# A helical minibinder against a mycobacterial PASTA domain protein

The target is a PASTA domain-containing protein from Mycolicibacterium diernhoferi, possibly just one domain of it. All structures and effects here come from computation, and real binding may differ.

Target sequence: MSVALAPAANAAPSVWVMPDLQGMNLAKAQELYSSTVGESGPWLEYISNAGPYAGSVRSLSVWQVCKQSPSPGRKINAKSWTAVAVNRPGQC

Starting binder: SAAENIIDAMNIFHDIEDELGVDVYHREFRRAIREAARLPRSERRRALARVLRREVRRRRRRAQ

Computed backbone of the complex, before any changes:
Amino acid sequence: MSVALAPAANAAPSVWVMPDLQGMNLAKAQELYSSTVGESGPWLEYISNAGPYAGSVRSLSVWQVCKQSPSPGRKINAKSWTAVAVNRPGQC
Amino acid sequence: SAAENIIDAMNIFHDIEDELGVDVYHREFRRAIREAARLPRSERRRALARVLRREVRRRRRRAQ
């Protein structure tokens, strides 16, 4: 029962709680993120040391999440900028 | 690392938003956050605070 969501049913923008993605395989982190915010949430940006991550979906599984923004537990909405810093496993 | 510095700057930005009680559209501040991430951590917060305080002033004038 979503009693905490008080807005009108036809315009219910969502607020979500940022999940803990730290240390996860990036492909798994994206799955957890998507299951948390669904299709209406902000996309999760991946940032590598060489600038914006340019990998494909298949390349997600070779990366590890080093840090995230926002921190776990913070509220996010559709306007939030959510991102993870990524590196090869063990390179954080 | 450069990526981790950007994430740190984003988190500092969120902390200042909370302190000032504002909720901004973060995409409009990506460049400012990336530029702050290139500063030493001790300078990063002051740079981001200036950006957010300017935005607060703009919103107050727009509400008039």

The 64-residue binder meets the target with two helices. On the first, Ile7 lies across the target's strands at Lys67 to Ser69 and Ala83 to Ala85, Asn11 makes hydrogen bonds, and Asp15 and Asp18 pair with the target's Arg74. The second helix rests against the target's Trp81 and offers Arg30 and Arg34 to its Glu45.

Each mutant is made from the best binder so far, the template, and compared with it.

## 1. Positions 3 and 4

What happens if we change alanine 3 to glycine and glutamate 4 to arginine? Ala3 rests on the target's Ile47, Ser48 and Ala85 and hydrogen-bonds through its backbone to Asn49; Glu4 touches the target's Lys67.

The predicted effect is negative. Both new residues only graze the target. Glycine removes a methyl group and may loosen the helix, while arginine may be repelled by Lys67.

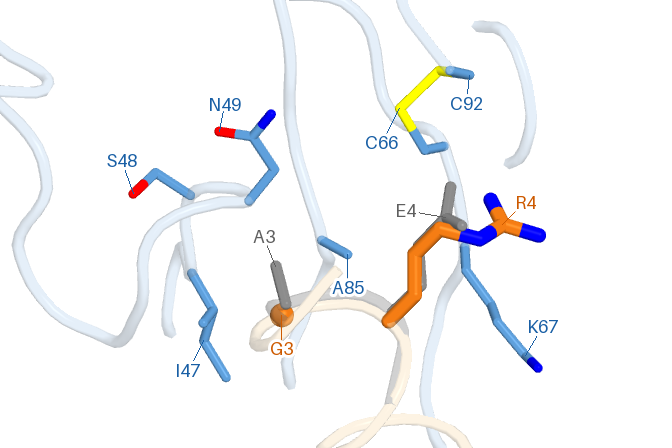
Alanine 3 to glycine and glutamate 4 to arginine (old side chains gray, new orange), near the target's Ile47, Asn49 and Lys67 (blue). Dashes in these pictures mark polar contacts in a single prediction; only those that persist from model to model count as bonds in the text.

## 2. Positions 11 and 33

How about asparagine 11 to serine with isoleucine 33 to leucine? Asn11 hydrogen-bonds to the target's Ser69 and Gln68 backbone, and Ile33 touches its Trp81.

Predicted binding is much weaker. Leu33 still meets Trp81, but Ser11 keeps only the bond to Ser69. Its shorter reach is a plausible cause, though the leucine may contribute.

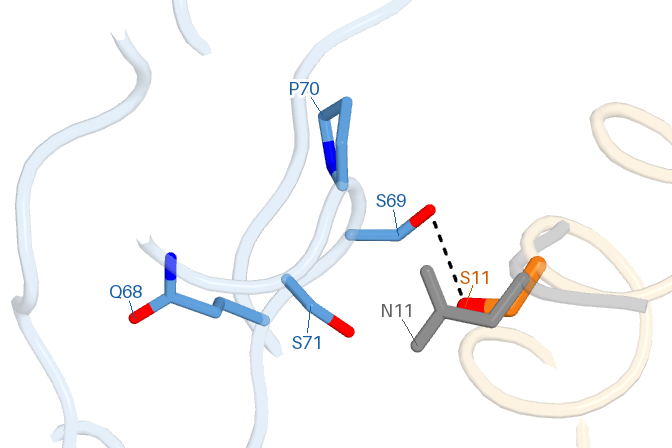
Asparagine 11 to serine, beside the target's Gln68 and Ser69.

## 3. Positions 25 and 49

What follows from tyrosine 25 to valine and alanine 49 to arginine? Tyr25, in a loop, touches the target's Lys79; Ala49, in the third helix, has no lasting target contact.

The pair is predicted to stabilize the complex, and this mutant becomes the template. Val25 still touches Lys79 and Arg49 stays clear of the target, so the contacts do not explain the gain.

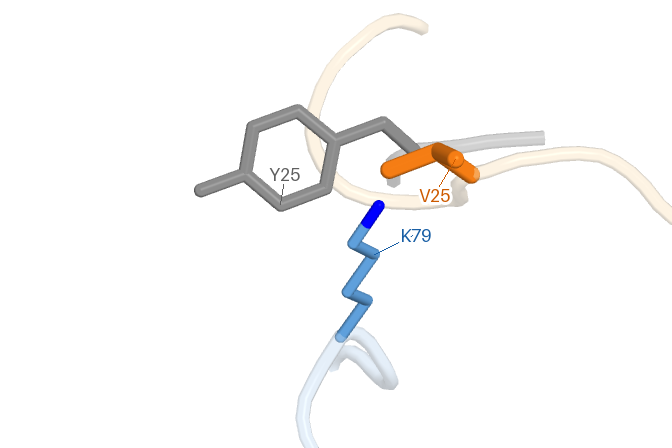
Tyrosine 25 to valine, next to the target's Lys79.

## 4. Positions 4 and 18

Suppose we change glutamate 4 to aspartate and aspartate 18 to asparagine: what then? Glu4 now lies against the target's Cys66 and Lys67, and Asp18 forms a salt bridge with its Arg74.

The modelled interaction gets weaker. Asp4 reaches only Lys67, and neutral Asn18 scarcely meets Arg74, which pairs with the binder's Asp15 instead. Either the shorter side chain or the lost charge could be responsible.

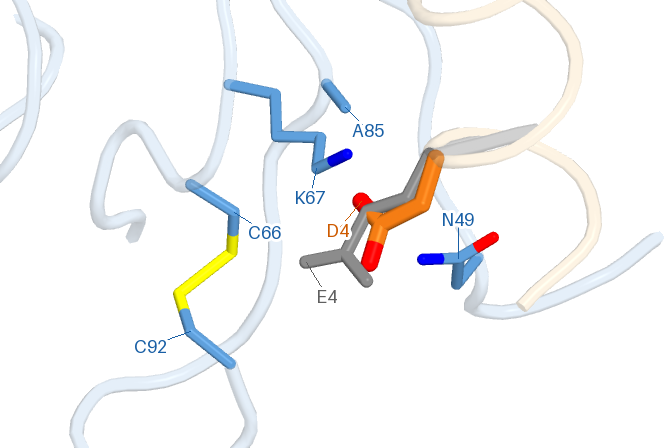
Glutamate 4 to aspartate, near the target's Cys66 and Lys67.

## 5. Positions 8 and 30

What do aspartate 8 to phenylalanine and arginine 30 to tyrosine do? Asp8 only brushes the target's Lys67, while Arg30 pairs with its Glu45 and leans on its Trp81.

They are predicted to destabilize the complex greatly. Phe8 finds no new partner, and Tyr30 keeps Trp81 but loses the salt bridge. The rings may suit these charged surroundings poorly, but we cannot separate their effects.

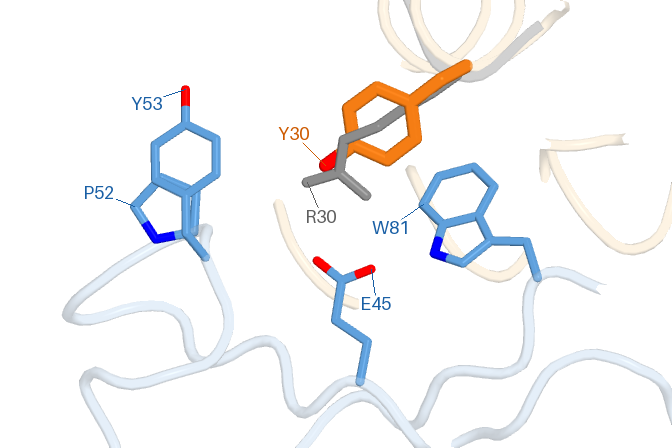
Arginine 30 to tyrosine, near the target's Glu45 and Trp81.

## 6. Position 10

What would you expect from methionine 10 to phenylalanine? Met10 fits against the target's Ser69, Trp81 and Ala83.

Predicted binding is weaker. Phe10 retains Ser69 and Trp81 but misses Ala83. A broad, rigid ring probably fits this space less well than a flexible chain.

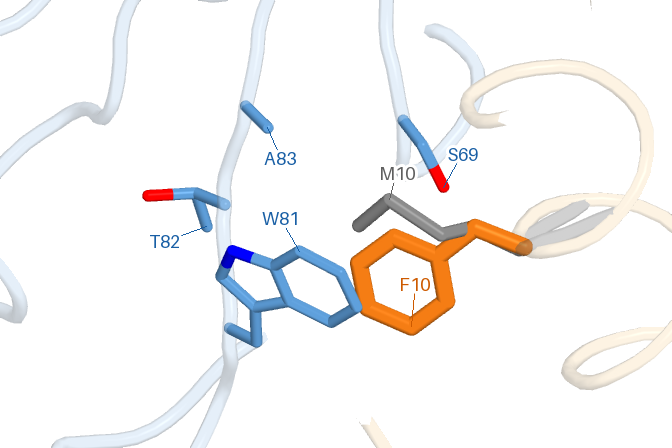
Methionine 10 to phenylalanine, among the target's Ser69, Trp81 and Ala83.

## 7. Position 30

And if we reverse a charge, arginine 30 to glutamate? Arg30 still contacts the target's Trp81 and forms a salt bridge with its Glu45.

The predicted effect is positive, and we carry the mutation forward. Glu30 keeps Trp81 but sits near the like-charged Glu45, normally a penalty. However, the binder's Arg27 now pairs with Glu45 and touches the target's Trp43. An acid between Arg27 and Arg34 may ease their mutual repulsion and help position them.

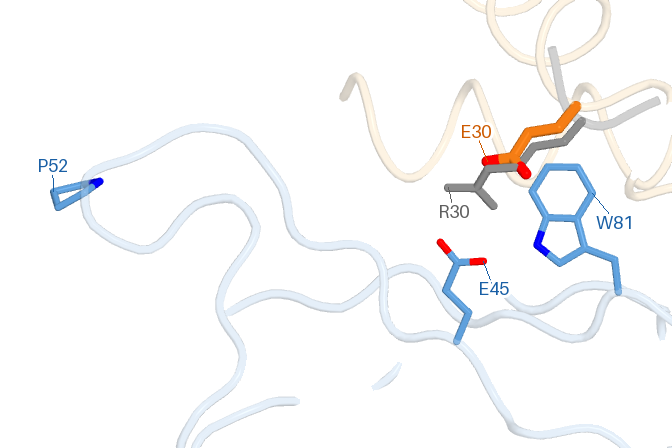
Arginine 30 to glutamate, near the target's Glu45 and Trp81.

## 8. Position 10

How does methionine 10 to leucine compare? Met10's partners remain the target's Ser69, Trp81 and Ala83.

Predicted binding is essentially unchanged, so the template stays. Leu10 misses Ala83, while small gains and losses appear elsewhere along the first helix. Phenylalanine missed Ala83 too, so its cost more likely came from its shape than from that contact.

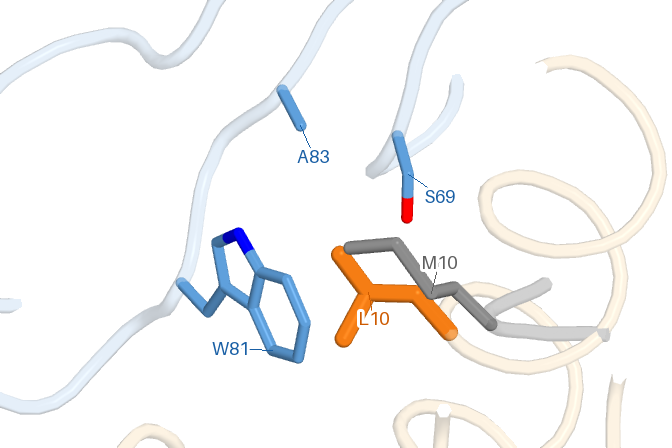
Methionine 10 to leucine, among the target's Ser69, Trp81 and Ala83.

## 9. Positions 7 and 27

What comes of isoleucine 7 to glutamate with arginine 27 to aspartate? Ile7 covers the target's strands around Gln68 and Val84; Arg27 touches its Trp43 and Trp81 and pairs with Glu45.

The modelled interaction gets far weaker. No reliable binding arrangement emerges, so new contacts cannot be described. Burying a charge at position 7 and facing Glu45 with another acid could each be costly.

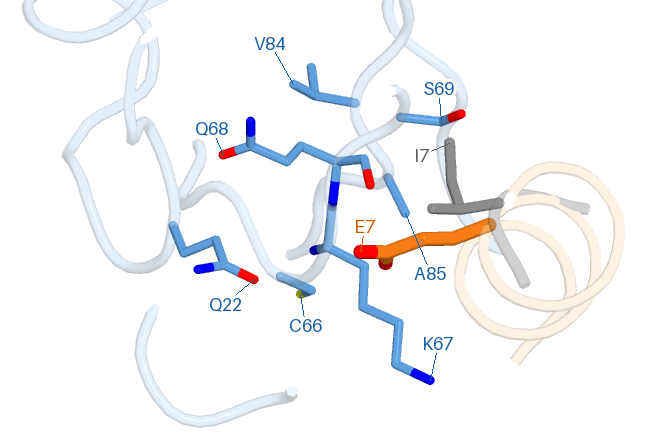
Isoleucine 7 to glutamate, with the mutant laid onto the template's pose, near the target's Gln68, Ser69 and Val84.

## 10. Positions 30 and 34

Where do glutamate 30 to methionine and arginine 34 to glycine take us? Glu30 touches the target's Trp81 close to its Glu45, with which Arg34 forms a salt bridge.

The predicted effect is strongly negative. Met30 keeps Trp81, but Gly34 makes no lasting contact, and the binder's Arg27 lets go of Trp43, Glu45 and Trp81. Leaving Glu45 without either arginine probably matters, and glycine may also weaken the helix.

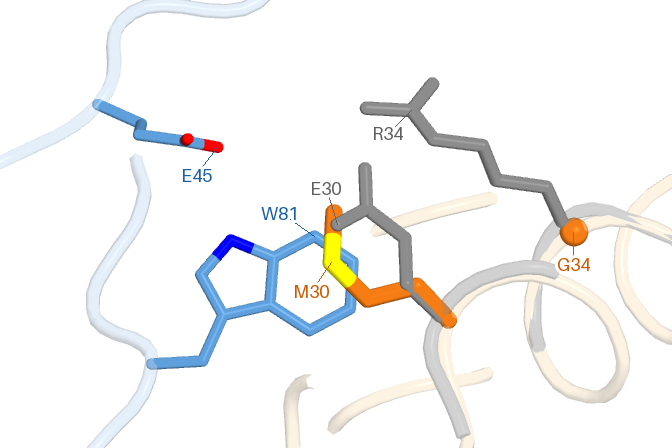
Glutamate 30 to methionine and arginine 34 to glycine, near the target's Glu45 and Trp81.

## 11. Position 6

What does isoleucine 6 to phenylalanine bring? Ile6, on the first helix, touches the target's Ile47.

It is predicted to destabilize the complex. Phe6 keeps Ile47 and reaches the target's Trp81, but the binder's Ile33 loses Trp81 and its Arg34 loses Glu45. The ring seems to gain its contact by displacing the second helix.

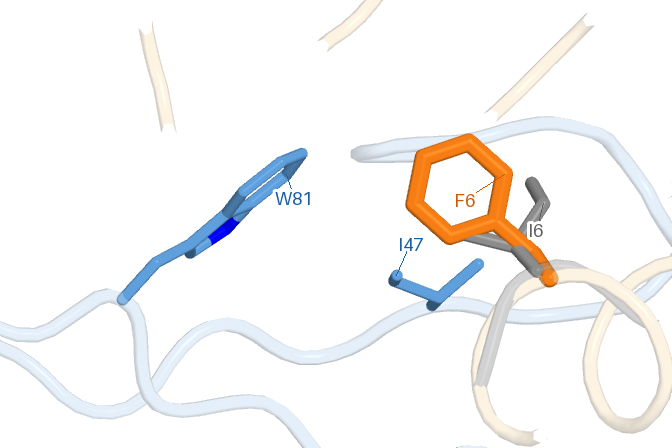
Isoleucine 6 to phenylalanine, beside the target's Ile47 and Trp81.

## 12. Positions 1 and 4

How do serine 1 to lysine and glutamate 4 to phenylalanine fare? Ser1 hydrogen-bonds to the target's Asn49, and Glu4 rests on its Cys66 and Lys67.

Predicted binding is weaker. Lys1 bonds to Asn49 through its backbone, and Phe4 keeps both partners while adding Ala85. The contacts offer no clear explanation, though serine may be better at capping the start of the helix.

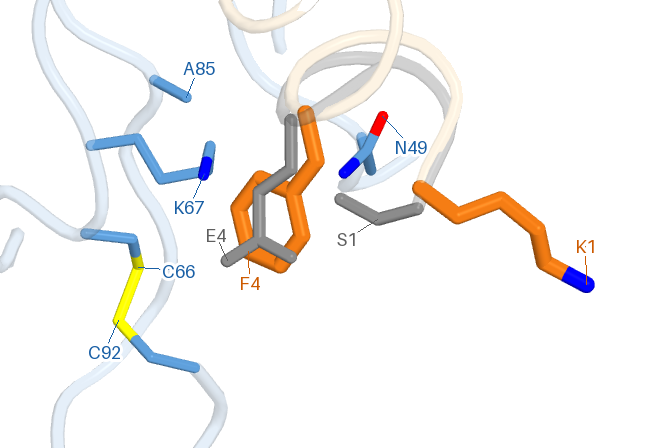
Serine 1 to lysine and glutamate 4 to phenylalanine, near the target's Asn49, Cys66 and Lys67.

## 13. Positions 4 and 34

What about glutamate 4 to lysine with arginine 34 to phenylalanine? Glu4 touches the target's Cys66 and Lys67, and Arg34 pairs with its Glu45.

The modelled interaction gets weaker. Lys4 stays by Lys67 and hydrogen-bonds to the target's Cys92 backbone, while Phe34 meets its Pro52 and Trp81. These contacts may not repay the lost salt bridge, and the neighboring lysines may repel each other.

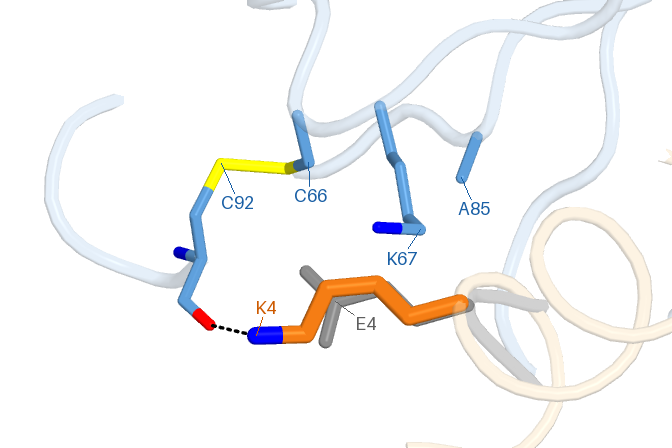
Glutamate 4 to lysine, near the target's Lys67 and Cys92.

## 14. Position 7

What happens with isoleucine 7 to serine alone? Ile7 spans the target's Lys67 to Ser69 and Ala83 to Ala85.

Predicted binding is far weaker. Ser7 touches Lys67 and hydrogen-bonds to Ser69 and the Gln68 backbone, but leaves Ala83, Val84 and Ala85 behind. The new bonds apparently cannot replace buried hydrophobic surface, which also fits the earlier glutamate mutant.

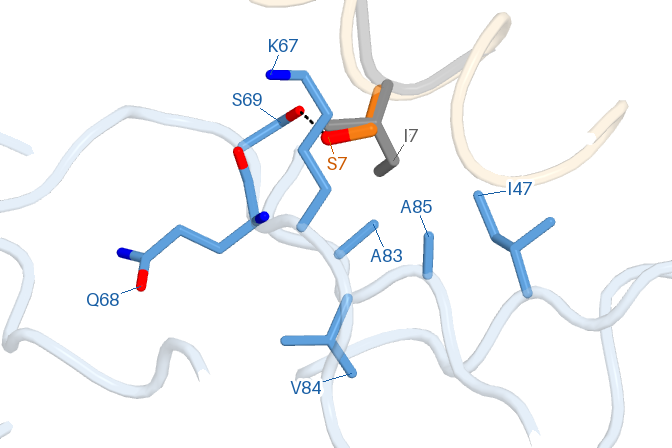
Isoleucine 7 to serine, over the target's Lys67 to Ser69 and Ala83 to Ala85.

## 15. Positions 26 and 41

What would you guess for histidine 26 to threonine and arginine 41 to alanine? His26 touches the target's Trp81; Arg41, in the third helix, has no lasting target contact.

The modelled interaction gets stronger, giving us a new template. Thr26 still touches Trp81, and Ala41 remains away from the target. The contacts reveal no cause, and neither mutation can take the credit alone.

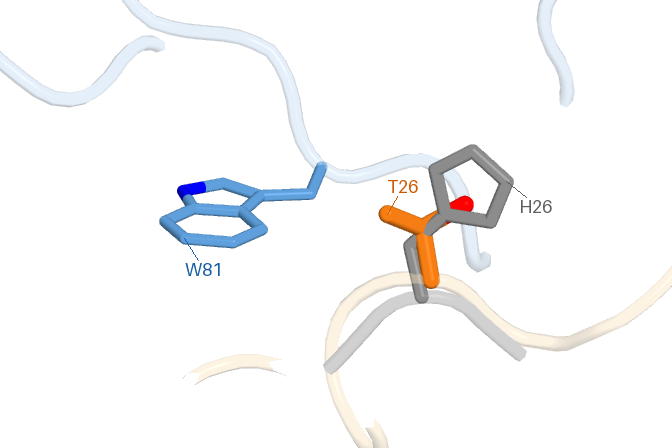
Histidine 26 to threonine, against the target's Trp81.

## 16. Positions 25 and 33

What if we change valine 25 to tyrosine and isoleucine 33 to tryptophan? Val25 touches the target's Lys79, and Ile33 its Trp81.

The pair is predicted to destabilize the complex severely. Tyr25 moves to the target's Lys75, Ile76 and Asn77, Trp33 stays on Trp81, and the binder's Arg34 loses Glu45. Since tyrosine reached Lys79 in the starting design, the bulky tryptophan may be what shifts the binder.

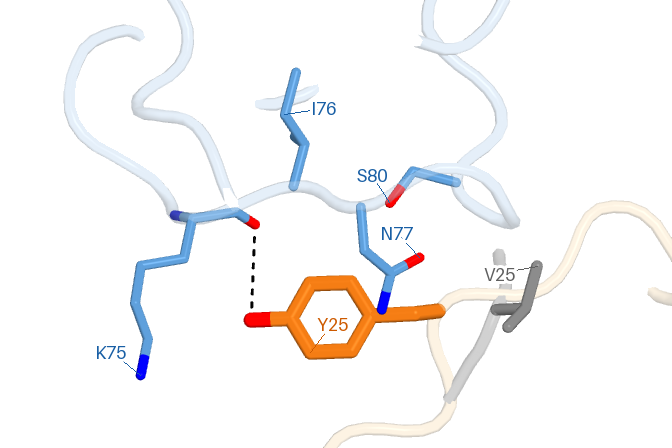
Valine 25 to tyrosine, with the old binder laid onto the new pose, near the target's Lys75, Ile76 and Asn77.

## 17. Position 4

What does glutamate 4 to histidine do? Glu4 lies against the target's Cys66 and Lys67.

The predicted effect is neutral, and the template stands. His4 keeps both contacts, although the binder's Asp8 no longer rests on Lys67. A negative charge therefore seems dispensable here, so the earlier losses involving position 4 may owe something to the accompanying mutations.

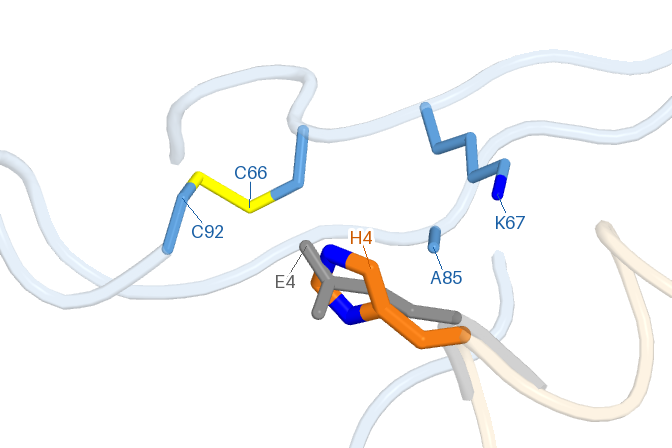
Glutamate 4 to histidine, beside the target's Cys66 and Lys67.

## What this target wants from a binder

The best design is mutant 15, which carries tyrosine 25 to valine, histidine 26 to threonine, arginine 30 to glutamate, arginine 41 to alanine and alanine 49 to arginine. Its interface is modelled with confidence, and its predicted binding is far stronger than the starting design's.

Final binder: SAAENIIDAMNIFHDIEDELGVDVVTREFERAIREAARLPASERRRALRRVLRREVRRRRRRAQ

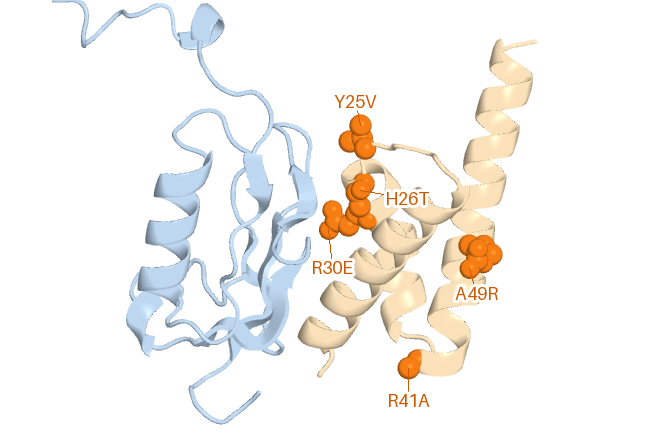
The final complex, with the target pale blue, the binder pale orange and side chains that differ from the start as orange spheres.

On the binder's first helix, the predictions favor a hydrophobic anchor, Ile7, over the target's strands, flanked by isoleucine at 6 and methionine or leucine at 10. Position 4 accepts glutamate or histidine. Paired mutations suggest, less firmly, keeping Ala3 against the target's Ile47, Asn11 bonded to its Gln68 and Ser69, and Asp18 opposite its Arg74.

On the second helix, they favor surrounding the target's Trp81 with modest side chains such as Thr26 and Ile33, following Val25 in the loop. The target's Glu45 appears best served by Arg27 and Arg34, with glutamate between them at 30.

They disfavor polar residues at 7, phenylalanine at 6 or 10, and changes that strip Glu45 of its arginine partners, even when those changes create new contacts.